The binder covers a patch of the glycine cleavage system H protein where hydrophobic side chains, mostly on strands, lie among acidic ones.

Target sequence: MEKDLKFTTSHEWVRDNGDGTVTVGISDHAQGLLGDVVFVDLPEVDDEVTTGEGFSLVESVKAASDIYSPVTGVIVEINEELEDSPELVNEEPYESGWIARIKLSDSSELESLIPSDTYLESLDEE

The starting design is an 81-residue minibinder: SLSELEQMKLLIKIYEESKTVEEFLEKTKKLMEKYEMSEFFRNLYETVKERKISREKLEKRIENLSKYVKRKEEEERRRNQ

A model of the two together, with the target as the first chain:
């Protein structure tokens, strides 16, 4: 499932949509660490973000965690479904649980992200 | 001591009794000063205060929390049958 995705060290995933935009969410590993998600503080469309910048917040019954942008660009779409159904982050982290779409300012930043196989190997080491 | 769900219900009640976010914060802070509250209770207080969450966004948090509590109470009822 996450075979074509890229990852960050803070457990965000990135899907290259092929049109100059990317979709961003948190990994299955991240949602497992968080526990039951009760709220997602979504960014706003047209927000500018920079790689490594916190742009969203996920709150669970166990923790509150900032979500850091994996890329530099502009938010072009947000998953408004998470306002009423934050549990989608737990149930479908790579599908309906996506957080935002970002129009890339610099597509070369994708090359700095962690390939899926490397990310999965890193989880075994904890 | 209060269970996690009971503390969540208390947050909901405090919101319903509060006219402003500031009043909500004052009431929750007073409880945290007198009693040992859960990490979730403290995290919600800190987020609302530090991020200056609007009344509208606080209401959405409370609505989602209410849904969560109902879901967990139903799960407990089924487990006890």

Its third and fourth helices make most of the contact, meeting the target's Val38, Phe39, Leu57 and Val61 and the nearby acids Asp36, Asp41, Glu59, Asp66 and Asp84. Every structure and outcome here is a computer prediction, not a measurement. Each candidate is compared with the parent sequence, meaning the best design up to that point.

## Candidate 1: N64L

Note on N64L: predicted binding goes up. The binder's Asn64, on helix 4, hydrogen-bonds to the target backbone at Val38 and Glu83 and rests against Pro86. Leucine gives up those bonds and sits against the target's Phe39 and Asp84. The binder's Phe40 and Leu44 also reach that ring, and its Arg61 takes over the salt bridge to Asp41 from Lys57. Hydrophobic packing around Phe39 seems to outweigh the lost bonds, and Leu64 joins the parent sequence.

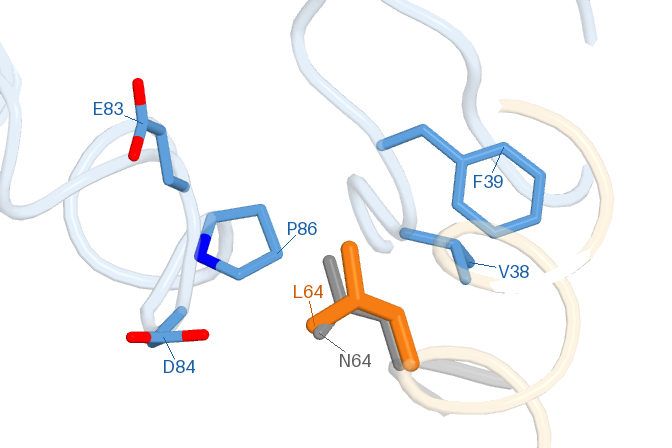
N64L beside Val38, Phe39 and Asp84, with the old side chain in gray, the new one in orange and target residues in blue. Here and below, any dashes link polar atoms that lie close in one sampled model; the discussion ignores those that don't recur across predictions.

## Candidate 2: N43Q

Against the target, N43Q makes for an essentially unchanged binder in the prediction. Asn43, on the binder's helix 3, only grazes the target's Lys62, Ala63 and Ala64. The longer glutamine leans on both alanines and hydrogen-bonds to their backbone and that of Ser60. Those bonds may merely repay the cost of shedding water. Asn43 stays.

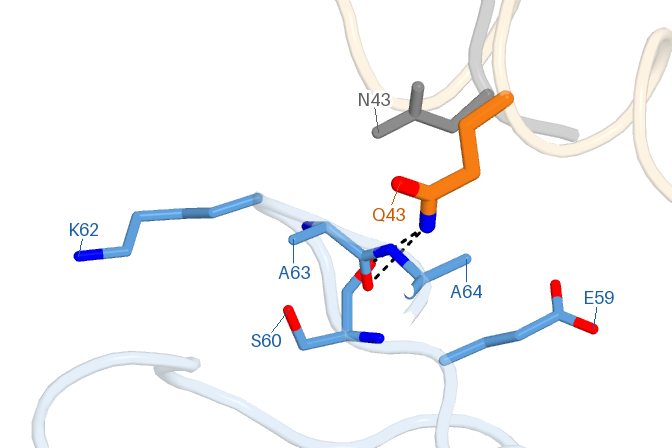
N43Q near the target's Ser60, Ala63 and Ala64.

## Candidate 3: L64F

I'd call L64F a heavy loser for predicted binding. The binder's leucine fits against the target's Phe39 and Asp84, but with phenylalanine the complex has no reliable modelled arrangement. The ring may be too bulky, though there are no trustworthy contacts to confirm it. Leu64 stays.

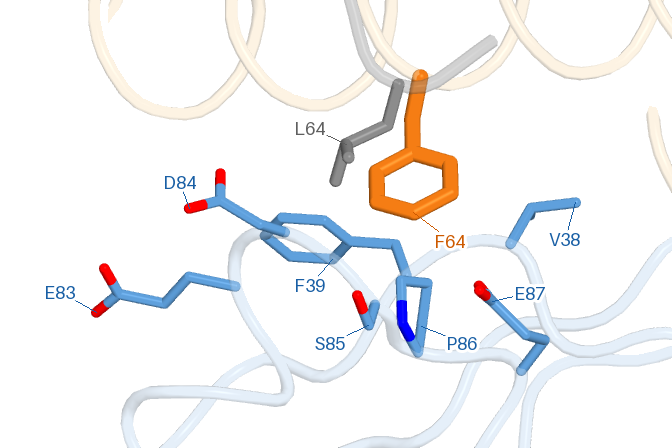
L64F with the target's Phe39, Asp84 and Pro86, in an uncertain pose.

## Candidate 4: F40M and K67L

The F40M and K67L variant shows poorer predicted binding. On helix 3, the binder's Phe40 covers the target's Val38, Phe39 and Val61, whereas methionine keeps only Val61. On helix 4, Lys67 brushes the target's Asp84, and leucine finds no lasting partner. The binder's Thr47 also leaves Glu59. Reduced hydrophobic coverage is a plausible cause, but the replacements cannot be judged separately, and both are dropped.

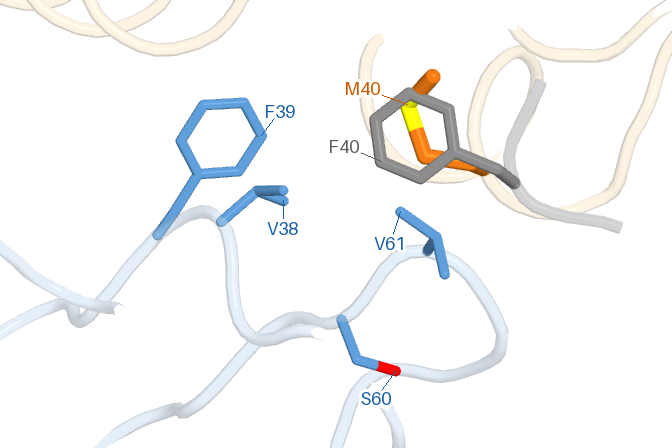
F40M near the target's Val38, Phe39 and Val61.

## Candidate 5: E39P and F40Y

E39P with F40Y — predicted call: better. The binder's Glu39 scarcely reaches the target's Lys62, while proline settles against it. Tyr40 keeps the old ring's contacts with Val38 and Val61, lets go of Phe39, and adds a backbone-to-backbone hydrogen bond with Val61. On helix 4, the binder's Lys60 gains contact with Phe39 and the Glu83 backbone, although its Leu44 slips off Phe39.

Proline may steady this end of helix 3, or tyrosine may seat it better. Neither is tested alone, and both enter the parent sequence.

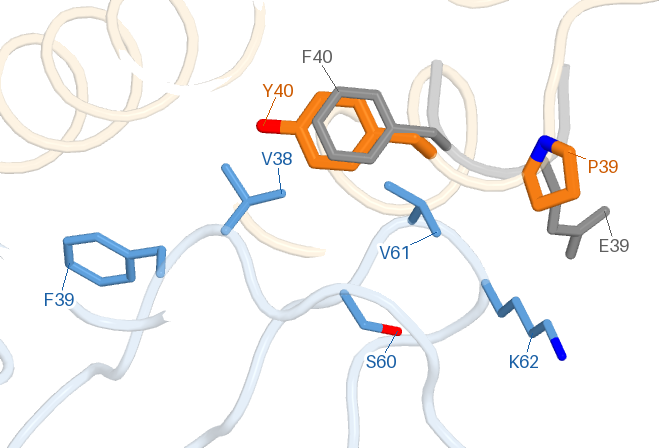
E39P and F40Y beside the target's Val38, Val61 and Lys62.

## Candidate 6: T47V

Note on T47V: computed binding goes up. Thr47, on the binder's helix 3, lies loosely near the target's Leu57, Glu59 and Ala64. Valine has almost the same shape, with a methyl in place of the hydroxyl, and it nestles against Leu57. A small nonpolar group probably suits that leucine better than a polar one. Val47 is carried forward.

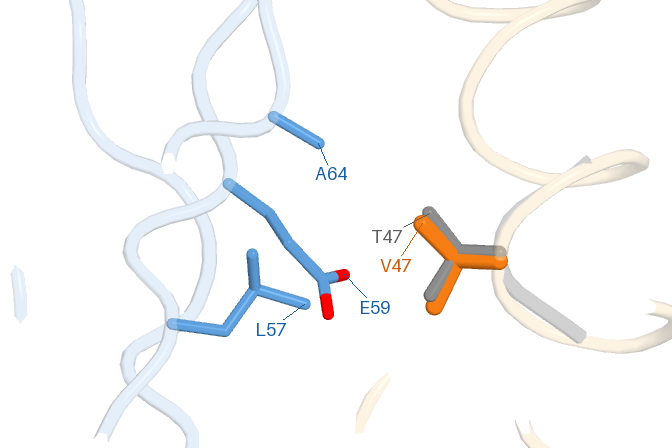
T47V near the target's Leu57, Glu59 and Ala64.

## Candidate 7: N43F

Against the target, N43F makes for a much worse predicted binder. In the current parent sequence, Asn43 hydrogen-bonds to the backbone of the target's Lys62. Phenylalanine trades that bond for contact with Glu59, Lys62, Ala63 and Ala64, and the binder's Leu65 comes off Val38. Since glutamine was tolerated earlier, this spot seems to prefer an amide that can bond to exposed backbone. Asn43 stays.

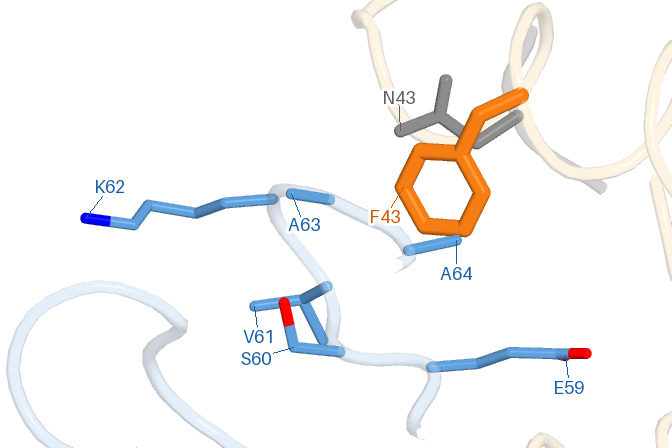
N43F among the target's Glu59, Lys62, Ala63 and Ala64.

## Candidate 8: R51K and K60L

I'd call R51K with K60L a big loser for modelled binding. The binder's Arg51, on helix 3, lies on the target's Leu57 and forms a salt bridge with Asp66, while lysine manages only a faint touch on Leu57. The binder's Lys60 engages Phe39, the Glu83 backbone and Asp84, while leucine just skims Phe39. Both helices lose a charge pairing, but the blame cannot be divided. Neither replacement is kept.

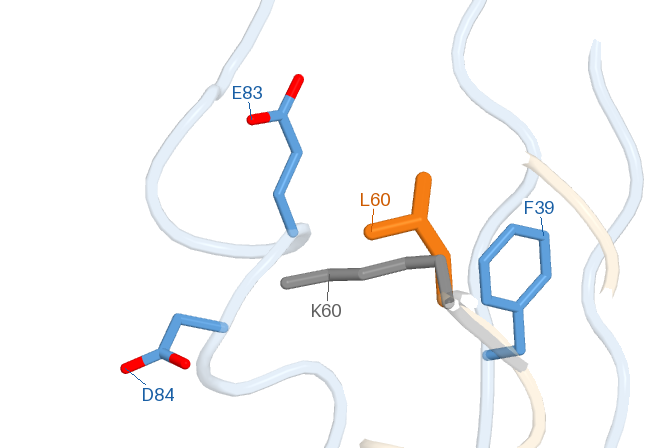
K60L near the target's Phe39, Glu83 and Asp84.

## Candidate 9: V47R

The V47R variant shows far poorer predicted binding. Arginine leaves valine's partner, the target's Leu57, and forms a salt bridge with Glu59. Meanwhile the binder's Arg51 loses both Leu57 and Asp66, and its Lys60 loses Phe39. The long side chain appears to win one charge pair by disrupting its neighbor. Val47 stays.

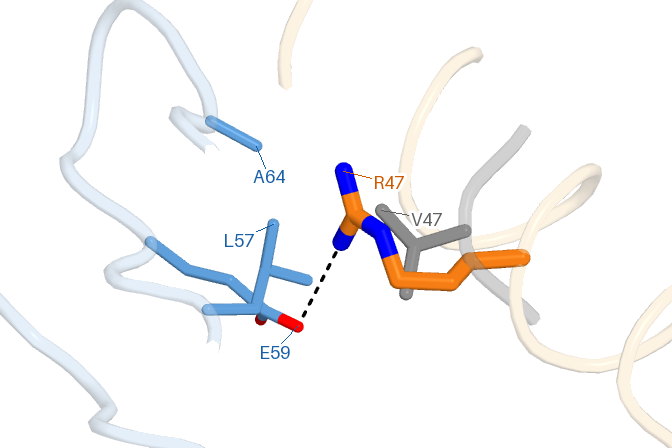
V47R near the target's Leu57 and Glu59.

## Candidate 10: R61W

R61W — predicted call: much worse. Arg61, on the binder's helix 4, lies against the target's Phe39 and Glu59 and forms salt bridges with Asp41 and Glu59. Tryptophan keeps the packing but has no charge for either acid. The binder's Lys57 picks up Asp41, yet its Tyr40 loses Val38 and its Lys60 loses Phe39 and Glu83. Packing alone seems insufficient here, and Arg61 stays.

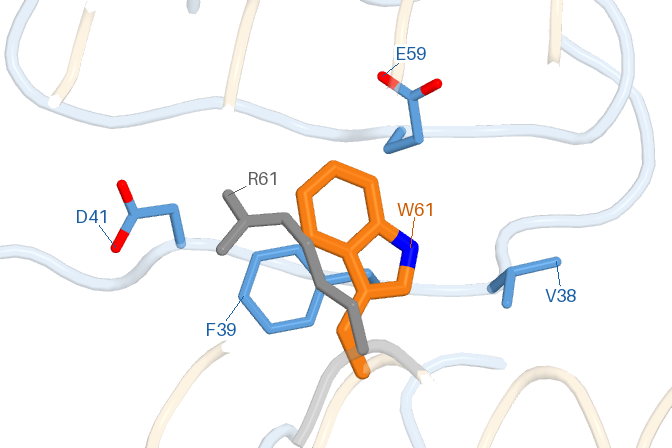
R61W beside the target's Phe39, Asp41 and Glu59.

## Candidate 11: K60P

Note on K60P: predicted binding stays about put. Proline keeps the binder's contact with the target's Phe39 but gives up lysine's hydrogen bond to Glu83 and salt bridge to Asp84. Those polar links therefore look dispensable. The contacts don't explain why proline, usually awkward within a helix, is tolerated. With no gain, Lys60 stays.

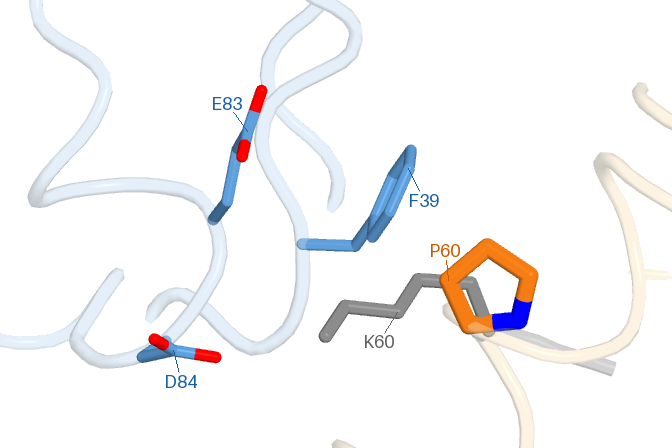
K60P near the target's Phe39, Glu83 and Asp84.

## Candidate 12: K52E

Against the target, K52E makes for much the same binder, as modelled. Position 52 is in a binder loop, where neither lysine nor glutamate makes a persistent target contact. That is probably why reversing the charge matters so little, even with an acidic target. The parent sequence keeps Lys52.

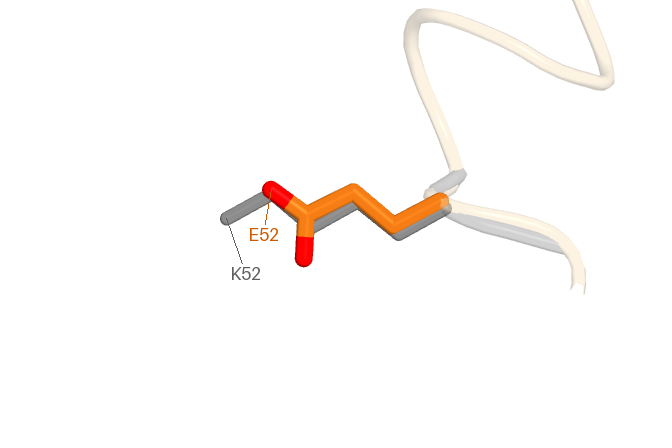
K52E, with no target residue close enough to draw.

## Candidate 13: L44V and K60L

I'd call L44V with K60L a major loser for predicted binding. On the binder's helix 3, Leu44 lightly touches the target's Glu59, and the shorter valine has no stable contact. The binder's Leu60 holds Phe39 but loses the polar links to Glu83 and Asp84. Proline shed those same links harmlessly, so the contacts don't account for this drop. Either replacement could be responsible, and both are discarded.

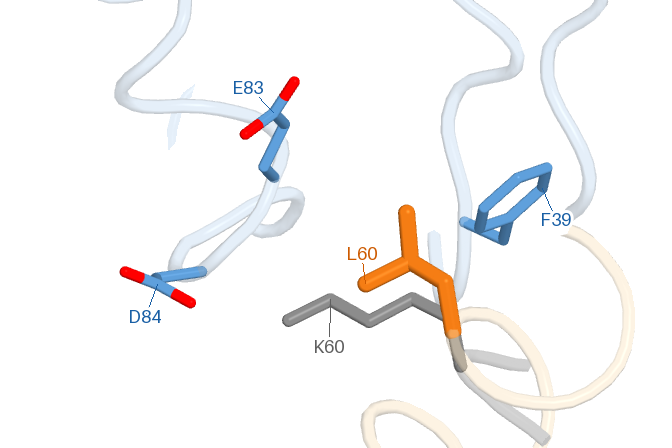
K60L beside the target's Phe39, Glu83 and Asp84.

## Candidate 14: R61S

The R61S variant shows much poorer computed binding. Serine still touches the target's Phe39, but it is short and uncharged, and arginine's salt bridges to Asp41 and Glu59 disappear. The binder's Lys57 again takes Asp41, while its Lys60 and Leu64 both leave Phe39. Arginine may help organize the packing around that ring, and it stays.

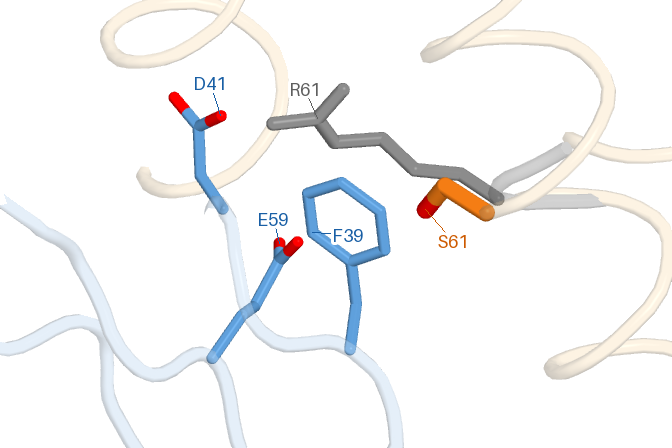
R61S near the target's Phe39, Asp41 and Glu59.

## Candidate 15: Y40L and R51K

Y40L with R51K — predicted call: worse. The binder's Leu40 still meets the target's Val38 and Val61 but lacks Tyr40's backbone hydrogen bond. Lys51 only hovers near Leu57 and Asp66, without arginine's salt bridge. Helix 3 gains contacts with the target's Phe39, Glu59 and Ala64, while helix 4 loses some with Phe39, Glu59 and Glu83. Either replacement might unsettle the fit, and neither is kept.

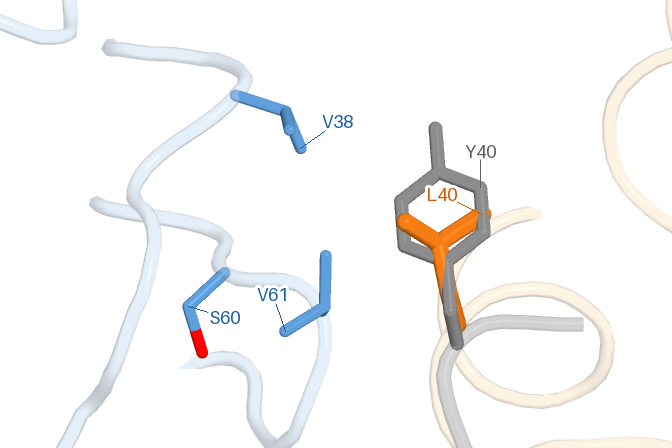
Y40L beside the target's Val38, Ser60 and Val61.

## Candidate 16: L64I

Note on L64I: predicted binding goes down sharply. The binder's Leu64 now touches the target's Phe39, Asp84 and Pro86. Isoleucine keeps the last two but trades Phe39 for Glu83. The binder's Lys60 and Lys67 lose their hydrogen bonds to the target backbone, though Lys67 gains a salt bridge with Asp84. The two isomers branch at different points, so shape seems to matter as well as hydrophobicity. Leu64 stays.

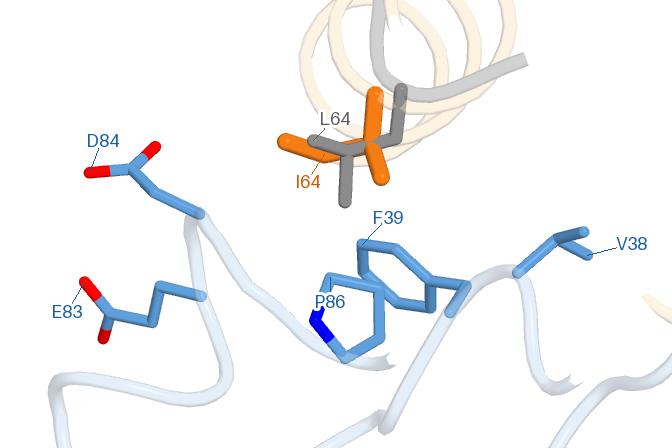
L64I among the target's Phe39, Glu83, Asp84 and Pro86.

## Candidate 17: R61K

Against the target, R61K makes for a far worse binder in the model. Lysine preserves the positive charge, the contact with the target's Phe39 and the salt bridge to Glu59. But Asp41 passes to the binder's Lys57, and its Lys60 again leaves Phe39. Arginine's broad guanidinium group can apparently serve both acids at once, which tryptophan, serine and lysine all fail to do. Arg61 stays.

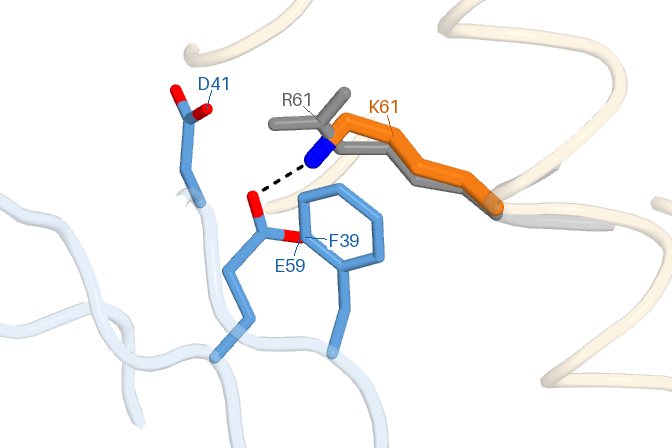
R61K beside the target's Phe39, Asp41 and Glu59.

## Candidate 18: Y40N

I'd call Y40N a loser for predicted binding. Asparagine still touches the target's Val61 but loses tyrosine's backbone bond there and its contact with Val38. The binder's Leu65 also leaves Val38. A small polar side chain is probably a poor cover for these valines, so Tyr40 stays.

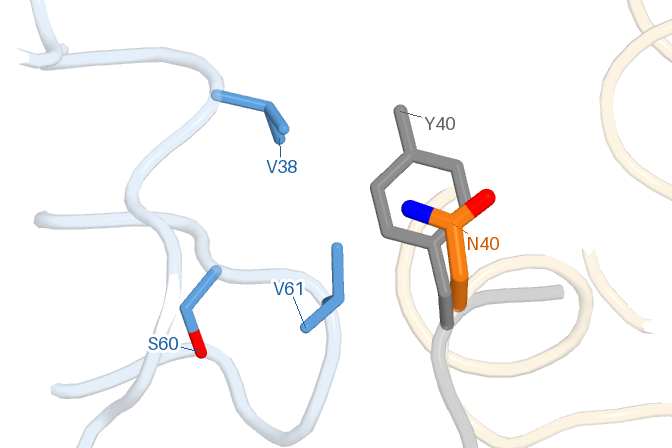
Y40N near the target's Val38 and Val61.

## Candidate 19: V47F

The V47F variant shows far poorer modelled binding. Phenylalanine abandons the target's Leu57 for Phe39 and Asp41. The binder's Arg51 is diverted from Leu57 and Asp66 to Asp41, and its Lys60 loses Phe39. As with arginine at position 47, a large side chain seems to dislodge Arg51. Val47 stays.

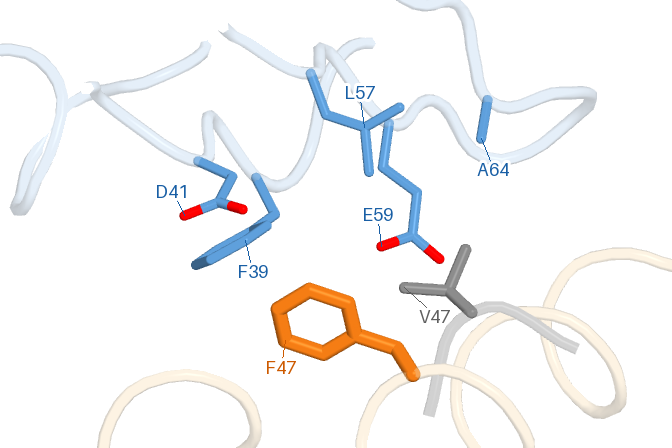
V47F with the target's Phe39, Asp41 and Leu57.

## The best design

The best design is candidate 6, carrying E39P, F40Y, T47V and N64L. It is predicted to bind far better than the start, with a confidently modelled interface.

Final sequence: SLSELEQMKLLIKIYEESKTVEEFLEKTKKLMEKYEMSPYFRNLYEVVKERKISREKLEKRIELLSKYVKRKEEEERRRNQ

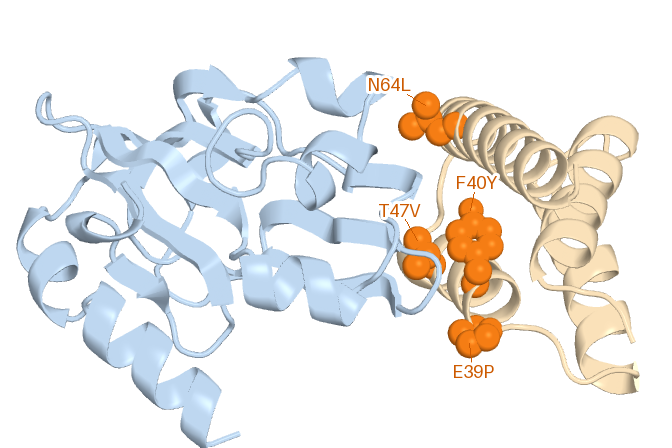
The final complex, with the target in pale blue, the binder in pale orange and side chains that differ from the start as orange spheres.

## What this target wants

The predictions favor closely fitted hydrophobic side chains: leucine at binder position 64 against the target's Phe39 and Pro86, valine at 47 against Leu57, and an aromatic ring at 40 over Val38 and Val61. Tyrosine there is favored together with Pro39, which rests on the target's Lys62.

Among the binder's polar residues, they favor arginine at 61 to span the target's Asp41 and Glu59, and an amide at 43 to meet its backbone. Arg51, reaching Leu57 and Asp66, also looks worth keeping, though it is never replaced alone. The binder's Met8, Leu65, Tyr68 and Lys72 contact the target but go untested. Position 60 tolerates proline, and loop position 52 accepts either charge.

The predictions disfavor phenylalanine at binder positions 43, 47 and 64, arginine at 47, isoleucine at 64, asparagine at 40, and every substitute tried for Arg61. Both pairs containing K60L also fare badly. On this surface, a new contact is a poor predicted trade when it displaces those that neighboring side chains already make.